# Designing a nanobody against a GNAT family N-acetyltransferase

The target was a GNAT family N-acetyltransferase from Bacillaceae.

Target sequence: MLFQIVNLFPIIAEIDGKPASISGMALFKRPPYPENPQGLEAYILNMYTLPEYRGKGLAGKLLECCIEESKQSGVKRIWLHATEAGEPLYAKMGFIKKNNEMEKFLQEGSKESTPSIQ

Starting nanobody (VHH, numbered sequentially along the chain): QVQLVESGGGLVQAGGSLRLSCVVSGSISSIYFAGWYRQAPGKQRELVAAILLGGIIVYVDSVKGRFTISKDNAKKTVYLQMNSLKPEDTADYFCNLDSDPDGRNSVWGQGTQVTVSS

This is the structural model for those sequences.
Amino acid sequence: MLFQIVNLFPIIAEIDGKPASISGMALFKRPPYPENPQGLEAYILNMYTLPEYRGKGLAGKLLECCIEESKQSGVKRIWLHATEAGEPLYAKMGFIKKNNEMEKFLQEGSKESTPSIQ
Amino acid sequence: QVQLVESGGGLVQAGGSLRLSCVVSGSISSIYFAGWYRQAPGKQRELVAAILLGGIIVYVDSVKGRFTISKDNAKKTVYLQMNSLKPEDTADYFCNLDSDPDGRNSVWGQGTQVTVSS
């Protein structure tokens, strides 16, 4: 199964022309399947509201921007890793928590043969 | 306890360059958000550039193409390379780091002054 990153870019919510809340969006392509025949997906990362703009609902507005950009890009599946604090917002916006994901972190490989100099 | 120490500020003629450094001391798990802010006399502090975990980078329009934010995880240092400096870039420059995606571990440096003479 082959995944290719198509693009990686910021999504920014602004107040008075200044950045206030920032997220990243990674678009990538995977093998097609019936619910996603083009195989295009979006992963939302790094949702962060700058300290001076907190408490103003900007995370929700930022997420709306991510969803709209994904629709305009032809994306059929949007996913993210939620913090506990963020789960209510994502659920309200229609995200479904999945609890059957499994992961394995591989150990760092052996270092390459190292010249004694470095 | 985490502390930030900025350095690299100074007096420079318009068109010149400076490299700011923000060295992180103390115990920190990971840098989720790293930002450079500036505050000119009589103005509010504003974001200049940010780098988030995963490599998402944001610049305000007034510095795009002239400033570059970067980090060196091994040295626990965040840099701001400032080229083609203008008098309007004159300000106190502050480093801000956060190890928490929900913004609960925000830390600020004491700042380093940049003065750009015409």
């Amino acid at each position: 199964m082959l995944f290719q990153i198509v693009n990686l870019f910021p999504i920014i919510a602004e107040i008075d022309g200044k950045p206030a809340s920032i997220s990243g969006m990674a678009l990538f392509k995977r093998p097609p399947y019936p619910e996603n025949p083009q195989g295009l997906e979006a992963y939302i990362l790094n949702m962060y509201t700058l300290p001076e703009y907190r408490g103003k609902g900007l995370a929700g507005k930022l997420l709306e921007c991510c969803i709209e950009e994904s629709k305009q890009s032809g994306v059929k599946r949007i996913w993210l890793h939620a913090t506990e604090a963020g789960e209510p917002l994502y659920a309200k916006m229609g995200f479904i928590k999945k609890n059957n994901e499994m992961e394995k972190f591989l150990q760092e490989g052996s270092k390459e043969s190292t010249p004694s100099i470095q | 306890q985490v502390q930030l120490v900025e350095s690299g500020g100074g007096l420079v003629q318009a068109g010149g360059s400076l490299r700011l450094s923000c060295v992180v001391s103390g115990s920190i798990s990971s840098i989720y958000f790293a930002g450079w802010y500036r505050q000119a006399p009589g103005k509010q502090r504003e974001l200049v550039a940010a780098i988030l975990l995963g490599g998402i980078i944001v610049y305000v329009d007034s510095v795009k193409g002239r400033f570059t934010i970067s980090k060196d995880n091994a040295k626990k240092t965040v840099y701001l390379q400032m080229n083609s400096l203008k008098p309007e870039d004159t300000a106190d420059y502050f480093c801000n780091l956060d190890s928490d995606p929900d913004g609960r571990n925000s830390v600020w440096g004491q700042g380093t002054q940049v003065t750009v003479s015409s």

All structures and outcomes here were computed, and none was measured in an assay.

## CDR3 beside target R54

According to the structural model, D100S + D102Y + G103A greatly decreased binding. In the starting nanobody, my first template, D100 and D102 only brushed the target, while G103 made a backbone hydrogen bond to target R54. The variant could not be placed confidently. Losing acidic side chains near an arginine, or losing glycine's flexibility, may have unsettled CDR3.

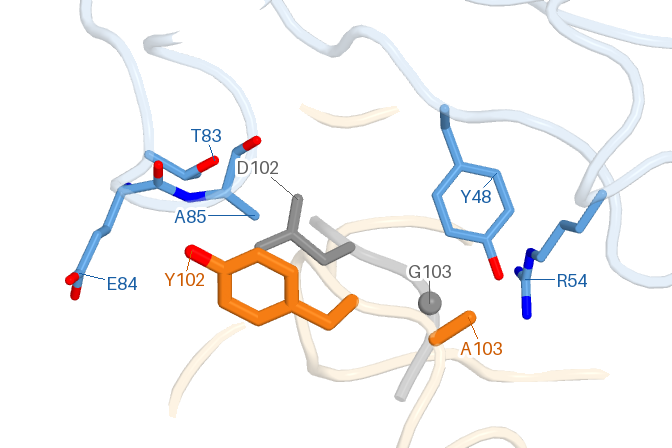
D102Y and G103A laid onto the template's pose near target Y48, R54 and T83, with old side chains gray, new ones orange and target residues blue. The close-ups each come from a single predicted structure, whose polar contacts are dashed; some don't hold up in repeat predictions, and the text doesn't count them.

## CDR1 and CDR2 around target N46 and Y48

F33M + L52Q made predicted binding much weaker. In the template, CDR1's F33 lay against target Y48 and L50, and CDR2's L52 against target I22 and N46. No reliable pose emerged. Trading a rigid ring for a flexible chain and leucine for a polar amide could each have spoiled this largely hydrophobic packing.

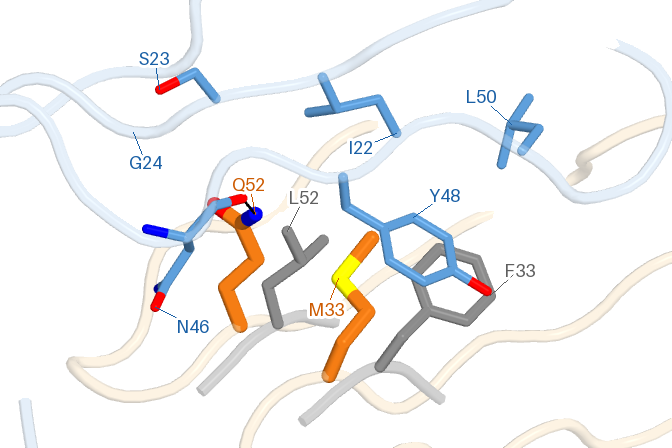
L52Q and F33M near target I22, N46, Y48 and L50.

When Y32N + F33W was applied, modelled binding went down sharply. The binder's Y32 had hydrogen-bonded to the backbone of target N46 and M47 while resting against N46 and Y48. Asparagine lacks tyrosine's reach and flat surface, and tryptophan needs more room than phenylalanine. Without a trustworthy pose, I could not tell which mattered more.

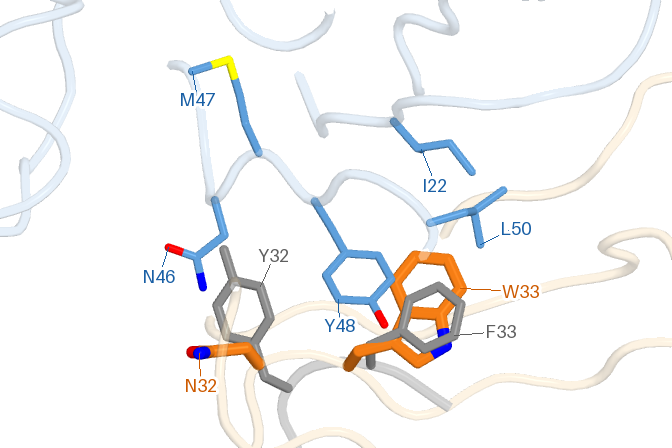
F33W and Y32N beside target N46, M47, Y48 and L50.

## Binder position 106 and target P51

Per the prediction, I57T + S106N appeared to boost binding. The binder's S106 had only grazed target P51, but the longer asparagine packed against it and hydrogen-bonded to target Y48. That looked the likelier cause, since position 57 stayed marginal to target P10. However, CDR2 also adjusted: L52 gained contact with target S23, and the backbone hydrogen bond to target N46 passed from L53 to G54. This variant became the template.

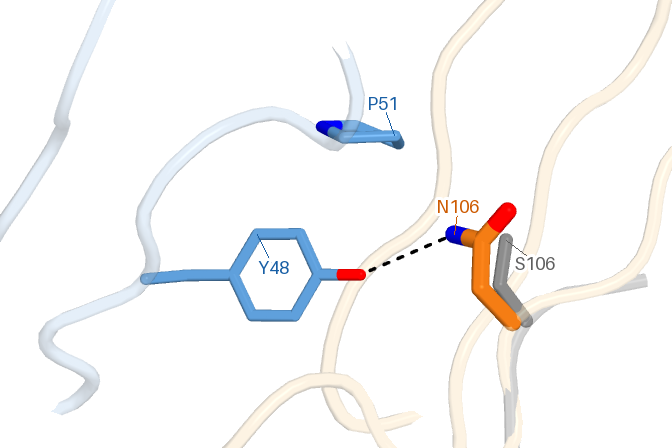
S106N next to target Y48 and P51.

I looked at F33Y + L52D + N106K next, and the predicted call was greatly reduced binding. The model found no convincing arrangement. Aspartate put a charge where the binder's L52 had packed against target S23 and N46, which is costly if the site excludes water. Lysine also replaced the new partner of target Y48, and ring 33 gained a hydroxyl, so several causes were plausible.

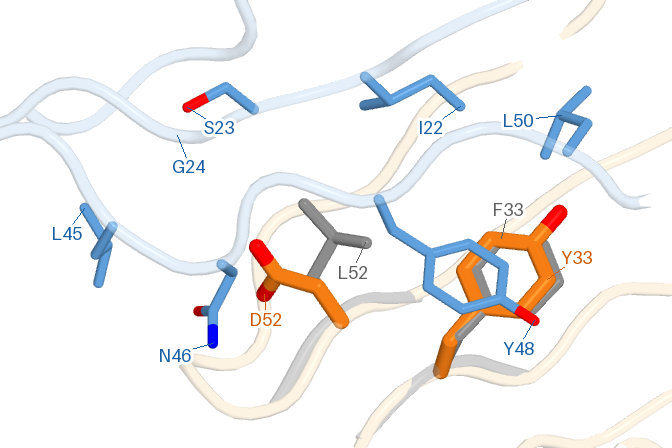
F33Y and L52D laid onto the template's pose near target S23, N46, Y48 and L50.

The R104E + N106D substitutions reduced predicted affinity. Binder position 104 had no lasting contact with either side chain. D106 lost the hydrogen bond to target Y48 and most of its contact with target P51, and the binder's L52 slipped off target S23. Aspartate is about the size of asparagine, so its charge or lack of a hydrogen-bond donor may have been responsible.

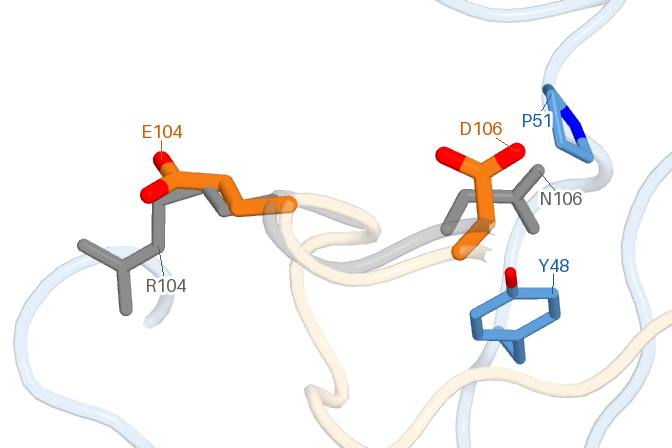
N106D and R104E with target Y48 and P51.

## CDR2 on the target's strands

According to the model, L53G + I56V increased binding. Binder position 53 only skimmed target N46 before and after. V56 kept isoleucine's packing against target L8, P10 and G24 but dropped F9. The contacts did not explain the gain, though smaller side chains may have let CDR2 settle more comfortably. Both mutations went into the template.

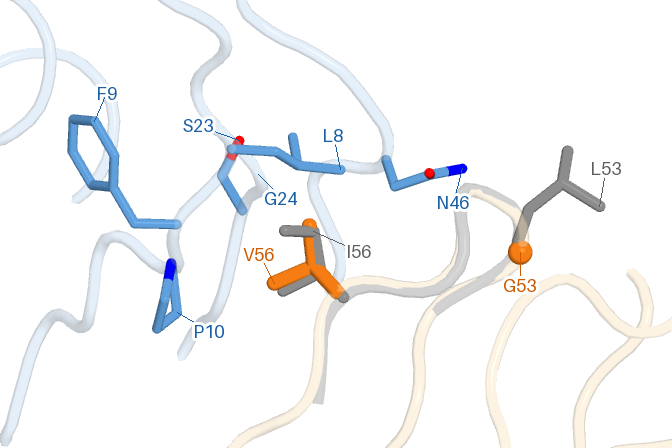
I56V and L53G near target L8, F9, P10, G24 and N46.

V56W + V58F made computed binding weaker. W56 reached target N46 and hydrogen-bonded to it, and F58 picked up target P19, but both lost target P10. The binder's L52 also came away from target I22 and S23. The two rings together probably displaced packing worth more than the contacts they added.

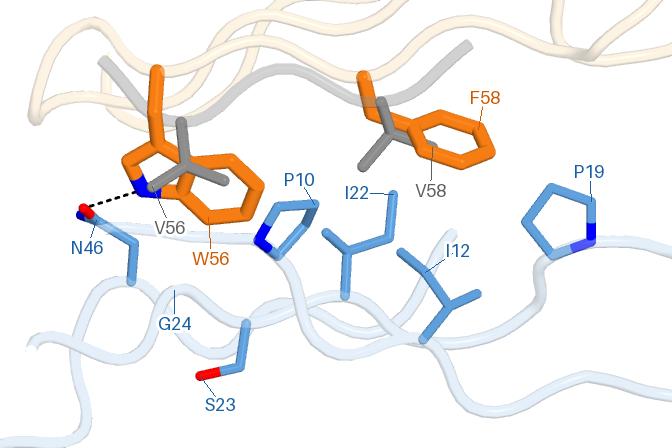
V56W and V58F among target P10, I12, P19, I22 and N46.

## CDR1 and CDR3 around target Y48

With Y32R + F33L + N106W applied, predicted binding fell steeply. All three original residues had touched target Y48, the CDR1 rings by packing and N106 through a hydrogen bond. The variant had no dependable pose, plausibly because so much of that tyrosine's surroundings changed at once.

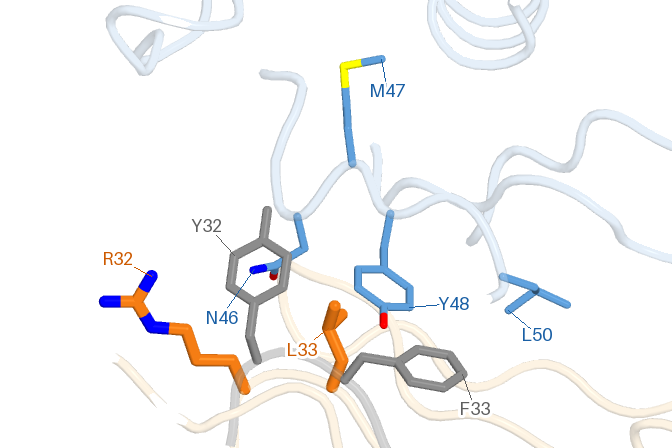
Y32R and F33L laid onto the template's pose beside target N46, M47, Y48 and L50.

In the calculation, S30N + Y32I appeared to compromise binding. Binder position 30 made no steady contact either way. I32 still met target Y48 but lost the packing against target N46 and the hydrogen bond to the target's M47 backbone. The binder's N106 also left target P51. A hydrophobic side chain without a hydroxyl seemed to do only part of tyrosine's job.

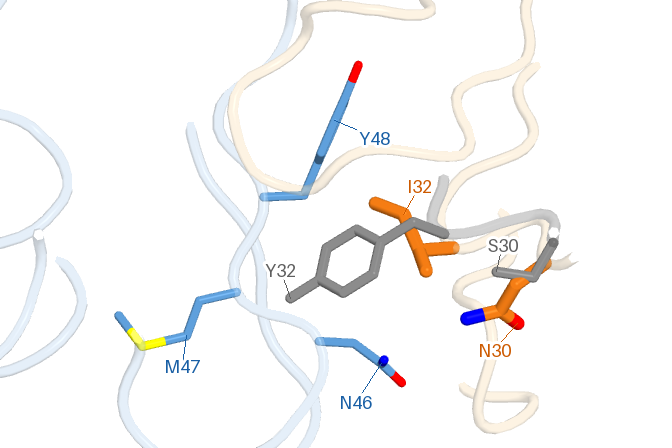
Y32I and S30N with target N46, M47 and Y48.

For F33H + G103Y, the predicted call was a large loss of binding. Histidine offered a smaller, more polar ring to target Y48 and L50. Tyrosine added bulk and restricted the backbone where the binder's G103 had lightly touched target Y48 and R54. Either could explain why the model failed to settle on a pose.

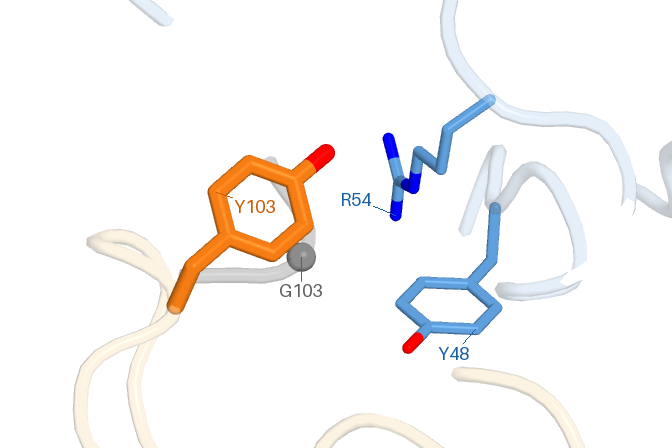
G103Y laid onto the template's pose near target Y48 and R54.

## Binder position 56 between target P10 and G24

The G53H + V56W substitutions strongly reduced predicted affinity. H53 stayed peripheral to target N46, while W56 spread across target L8, F9, P10, G24 and N46 and hydrogen-bonded to the last. Its neighbours fared worse: the binder's L52 lost target S23, and V58 lost target P10. As in the earlier W56 variant, a well-connected tryptophan seemed to come at the expense of the surrounding loop.

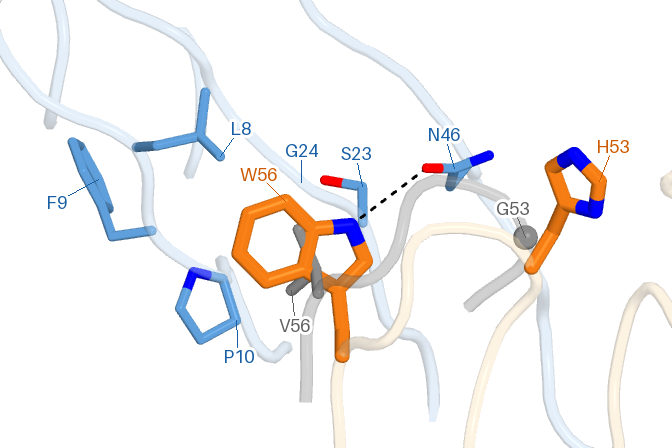
V56W and G53H near target L8, F9, P10, G24 and N46.

The model indicated that V56M + D102F + N106M greatly decreased binding. In the template, V56 sat against target L8, P10 and G24, D102 made a backbone hydrogen bond to target R54, and N106 bonded to target Y48. The variant could not be positioned reliably. Methionine cannot reproduce asparagine's hydrogen bonding, though the longer chain at 56 or the lost charge at 102 may also have hurt.

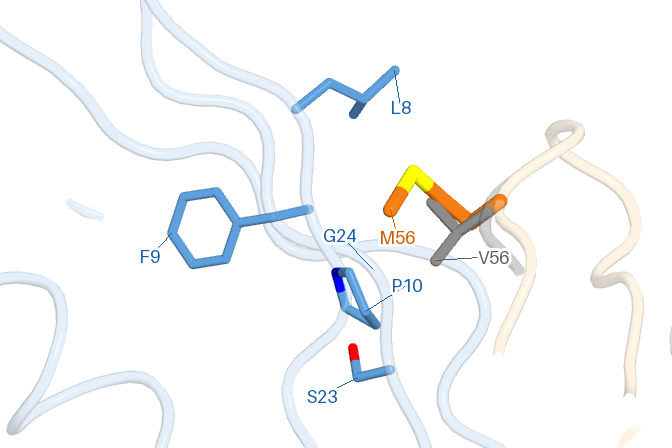
V56M beside target L8, F9, P10 and G24.

G53T + V56T made modelled binding weaker. T53 engaged target N46 no more than glycine had. T56 held on to target P10 and G24 but lost L8. Because threonine is roughly valine with a hydroxyl in place of a methyl, this suggested that the patch preferred a nonpolar partner, although giving up the glycine could have contributed.

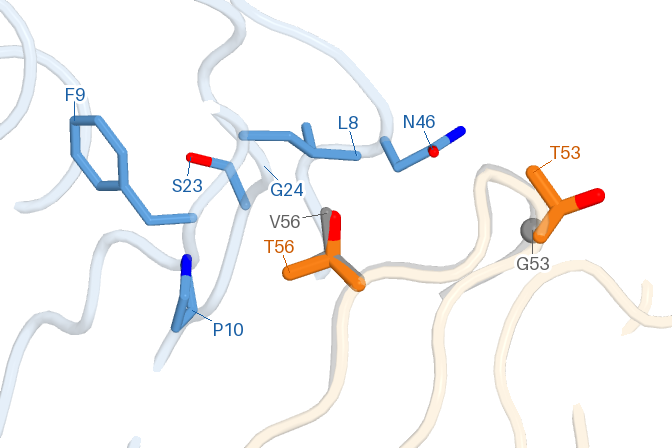
V56T and G53T near target L8, P10, G24 and N46.

## The target's loop from N46 to R54

Once Y32N + D100N + G103Q was applied, expected binding went down. N32 hydrogen-bonded to target N46 but lacked tyrosine's packing and its bond to the target's M47 backbone. Neither N100 nor Q103 held a contact. Target R54 exchanged its hydrogen bond with the binder's D102 for one with N106, and the binder's R104 came close enough that it may have repelled R54. New packing between D102 and target T83 evidently did not compensate.

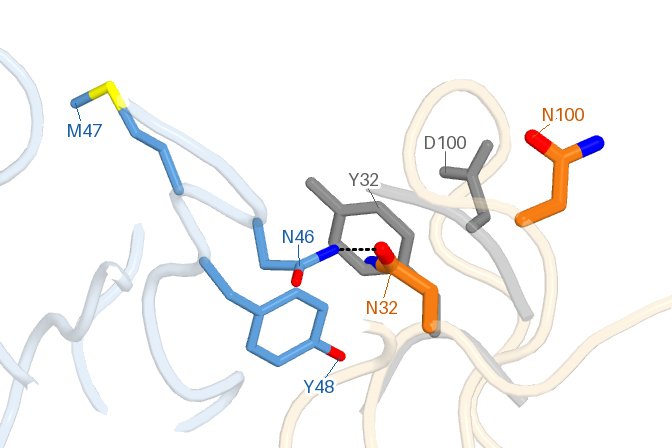
Y32N and D100N beside target N46, M47 and Y48.

## CDR2 across target P10, I22 and N46

Per the model, L52F + T57I appeared to compromise binding severely. The binder's L52 had fitted against target I22, S23 and N46, and the variant gave no credible pose. Position 57 hardly met the target, and isoleucine there had allowed a pose in the starting design, so I suspected that the rigid phenylalanine did not fit.

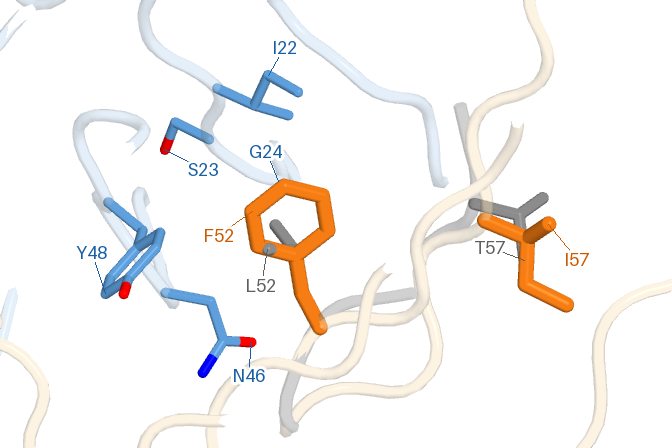
L52F and T57I with target I22, S23 and N46.

I then looked at G54A + V58F + D100T, and the predicted call was enhanced binding. A54 kept the backbone hydrogen bond to target N46 and added packing against target L45, a natural partner for a methyl group. F58 retained target P10 and I12 while exchanging I22 for P19, and aromatic rings often sit well against prolines. Position 100 still only brushed target Y48, so the CDR2 mutations seemed the likelier contributors. All three entered the template.

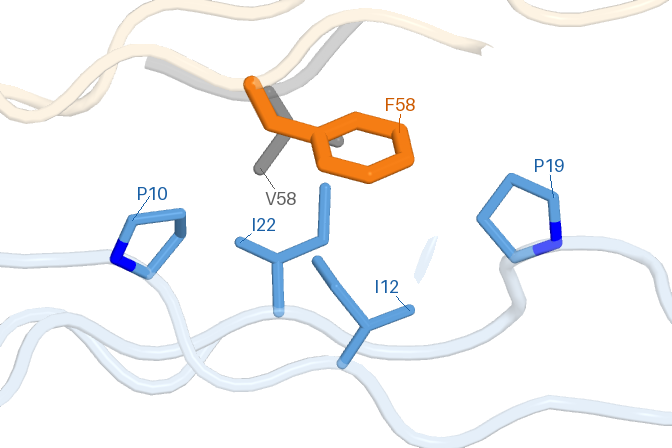
V58F among target P10, I12, P19 and I22.

The F33Y + A54P + T57W substitutions sharply reduced computed affinity. Y33 kept phenylalanine's partners, and W57 remained at the fringe of target P10. P54, however, lost both the packing against target L45 and the backbone hydrogen bond to target N46. Proline has no backbone NH and constrains a turn, so it may have distorted CDR2. Consistent with that, the binder's V56 lost target F9, which it had regained in the template, F58 lost target P10, and L52 picked up target Y48.

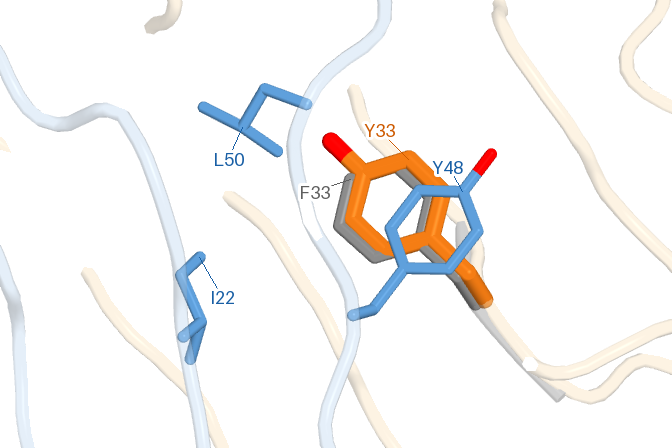
F33Y near target I22, Y48 and L50.

According to the structural model, A54G + V56I + F58V decreased binding. G54 still bonded to target N46 but no longer touched L45. V58 went back from target P19 to I22, with the binder's V60 meeting P19 instead, and I56 had the same partners as valine. Since T100 was retained, this supported a benefit from the template's CDR2 combination without singling out a residue.

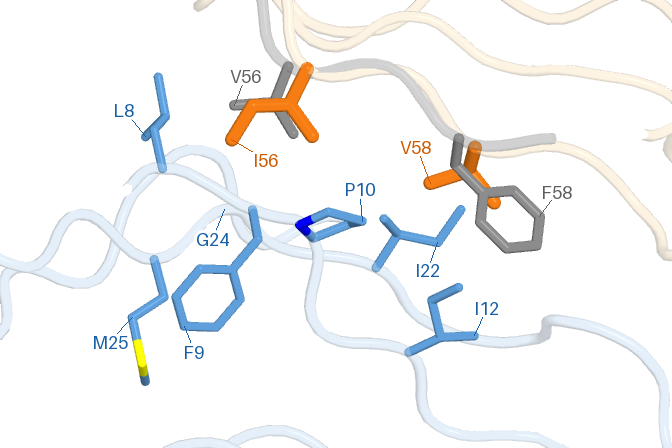
V56I and F58V beside target L8, F9, P10, I12 and I22.

## The whole interface

The best design carried L53G + G54A + I56V + I57T + V58F + D100T + S106N. Its predicted binding was far better than the starting nanobody's, although the model was only moderately confident in the interface.

Final sequence: QVQLVESGGGLVQAGGSLRLSCVVSGSISSIYFAGWYRQAPGKQRELVAAILGAGVTFYVDSVKGRFTISKDNAKKTVYLQMNSLKPEDTADYFCNLDSTPDGRNNVWGQGTQVTVSS

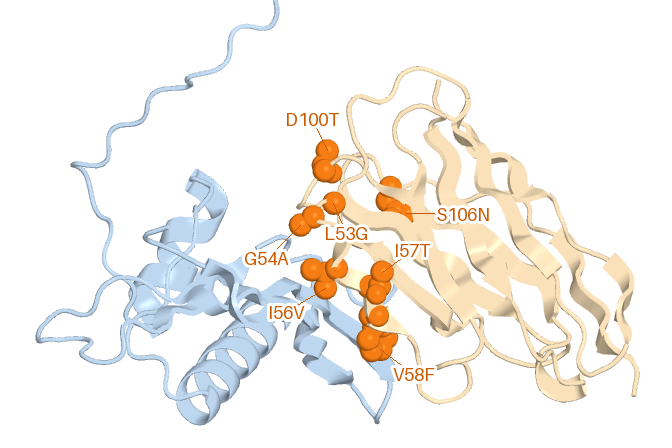
The final complex, with the target pale blue, the binder pale orange and side chains that differ from the start as orange spheres.

The predictions favored a binder that surrounded target Y48 with the rings of Y32 and F33 and hydrogen bonds from D98 and N106. Y32 also reached the target's M47 backbone, and D102 made a backbone hydrogen bond to target R54. Framework residues, never mutated, extended the surface: Y37 met target E52, L47 met target P19 and L50, and W108 met target P51.

Against the target's strands, the model preferred nonpolar CDR2 side chains of closely matched size: leucine at 52, alanine at 54, valine at 56 and phenylalanine at 58, with glycine at 53.

The predictions argued against replacing the binder's Y32, F33, L52, G103 or N106, and against aromatics at 102, proline at 54, and tryptophan, methionine or threonine at 56. Every variant combined mutations, so these preferences remain inferences. Overall, the model favored modest additions that preserved the neighbouring packing over new contacts that displaced it.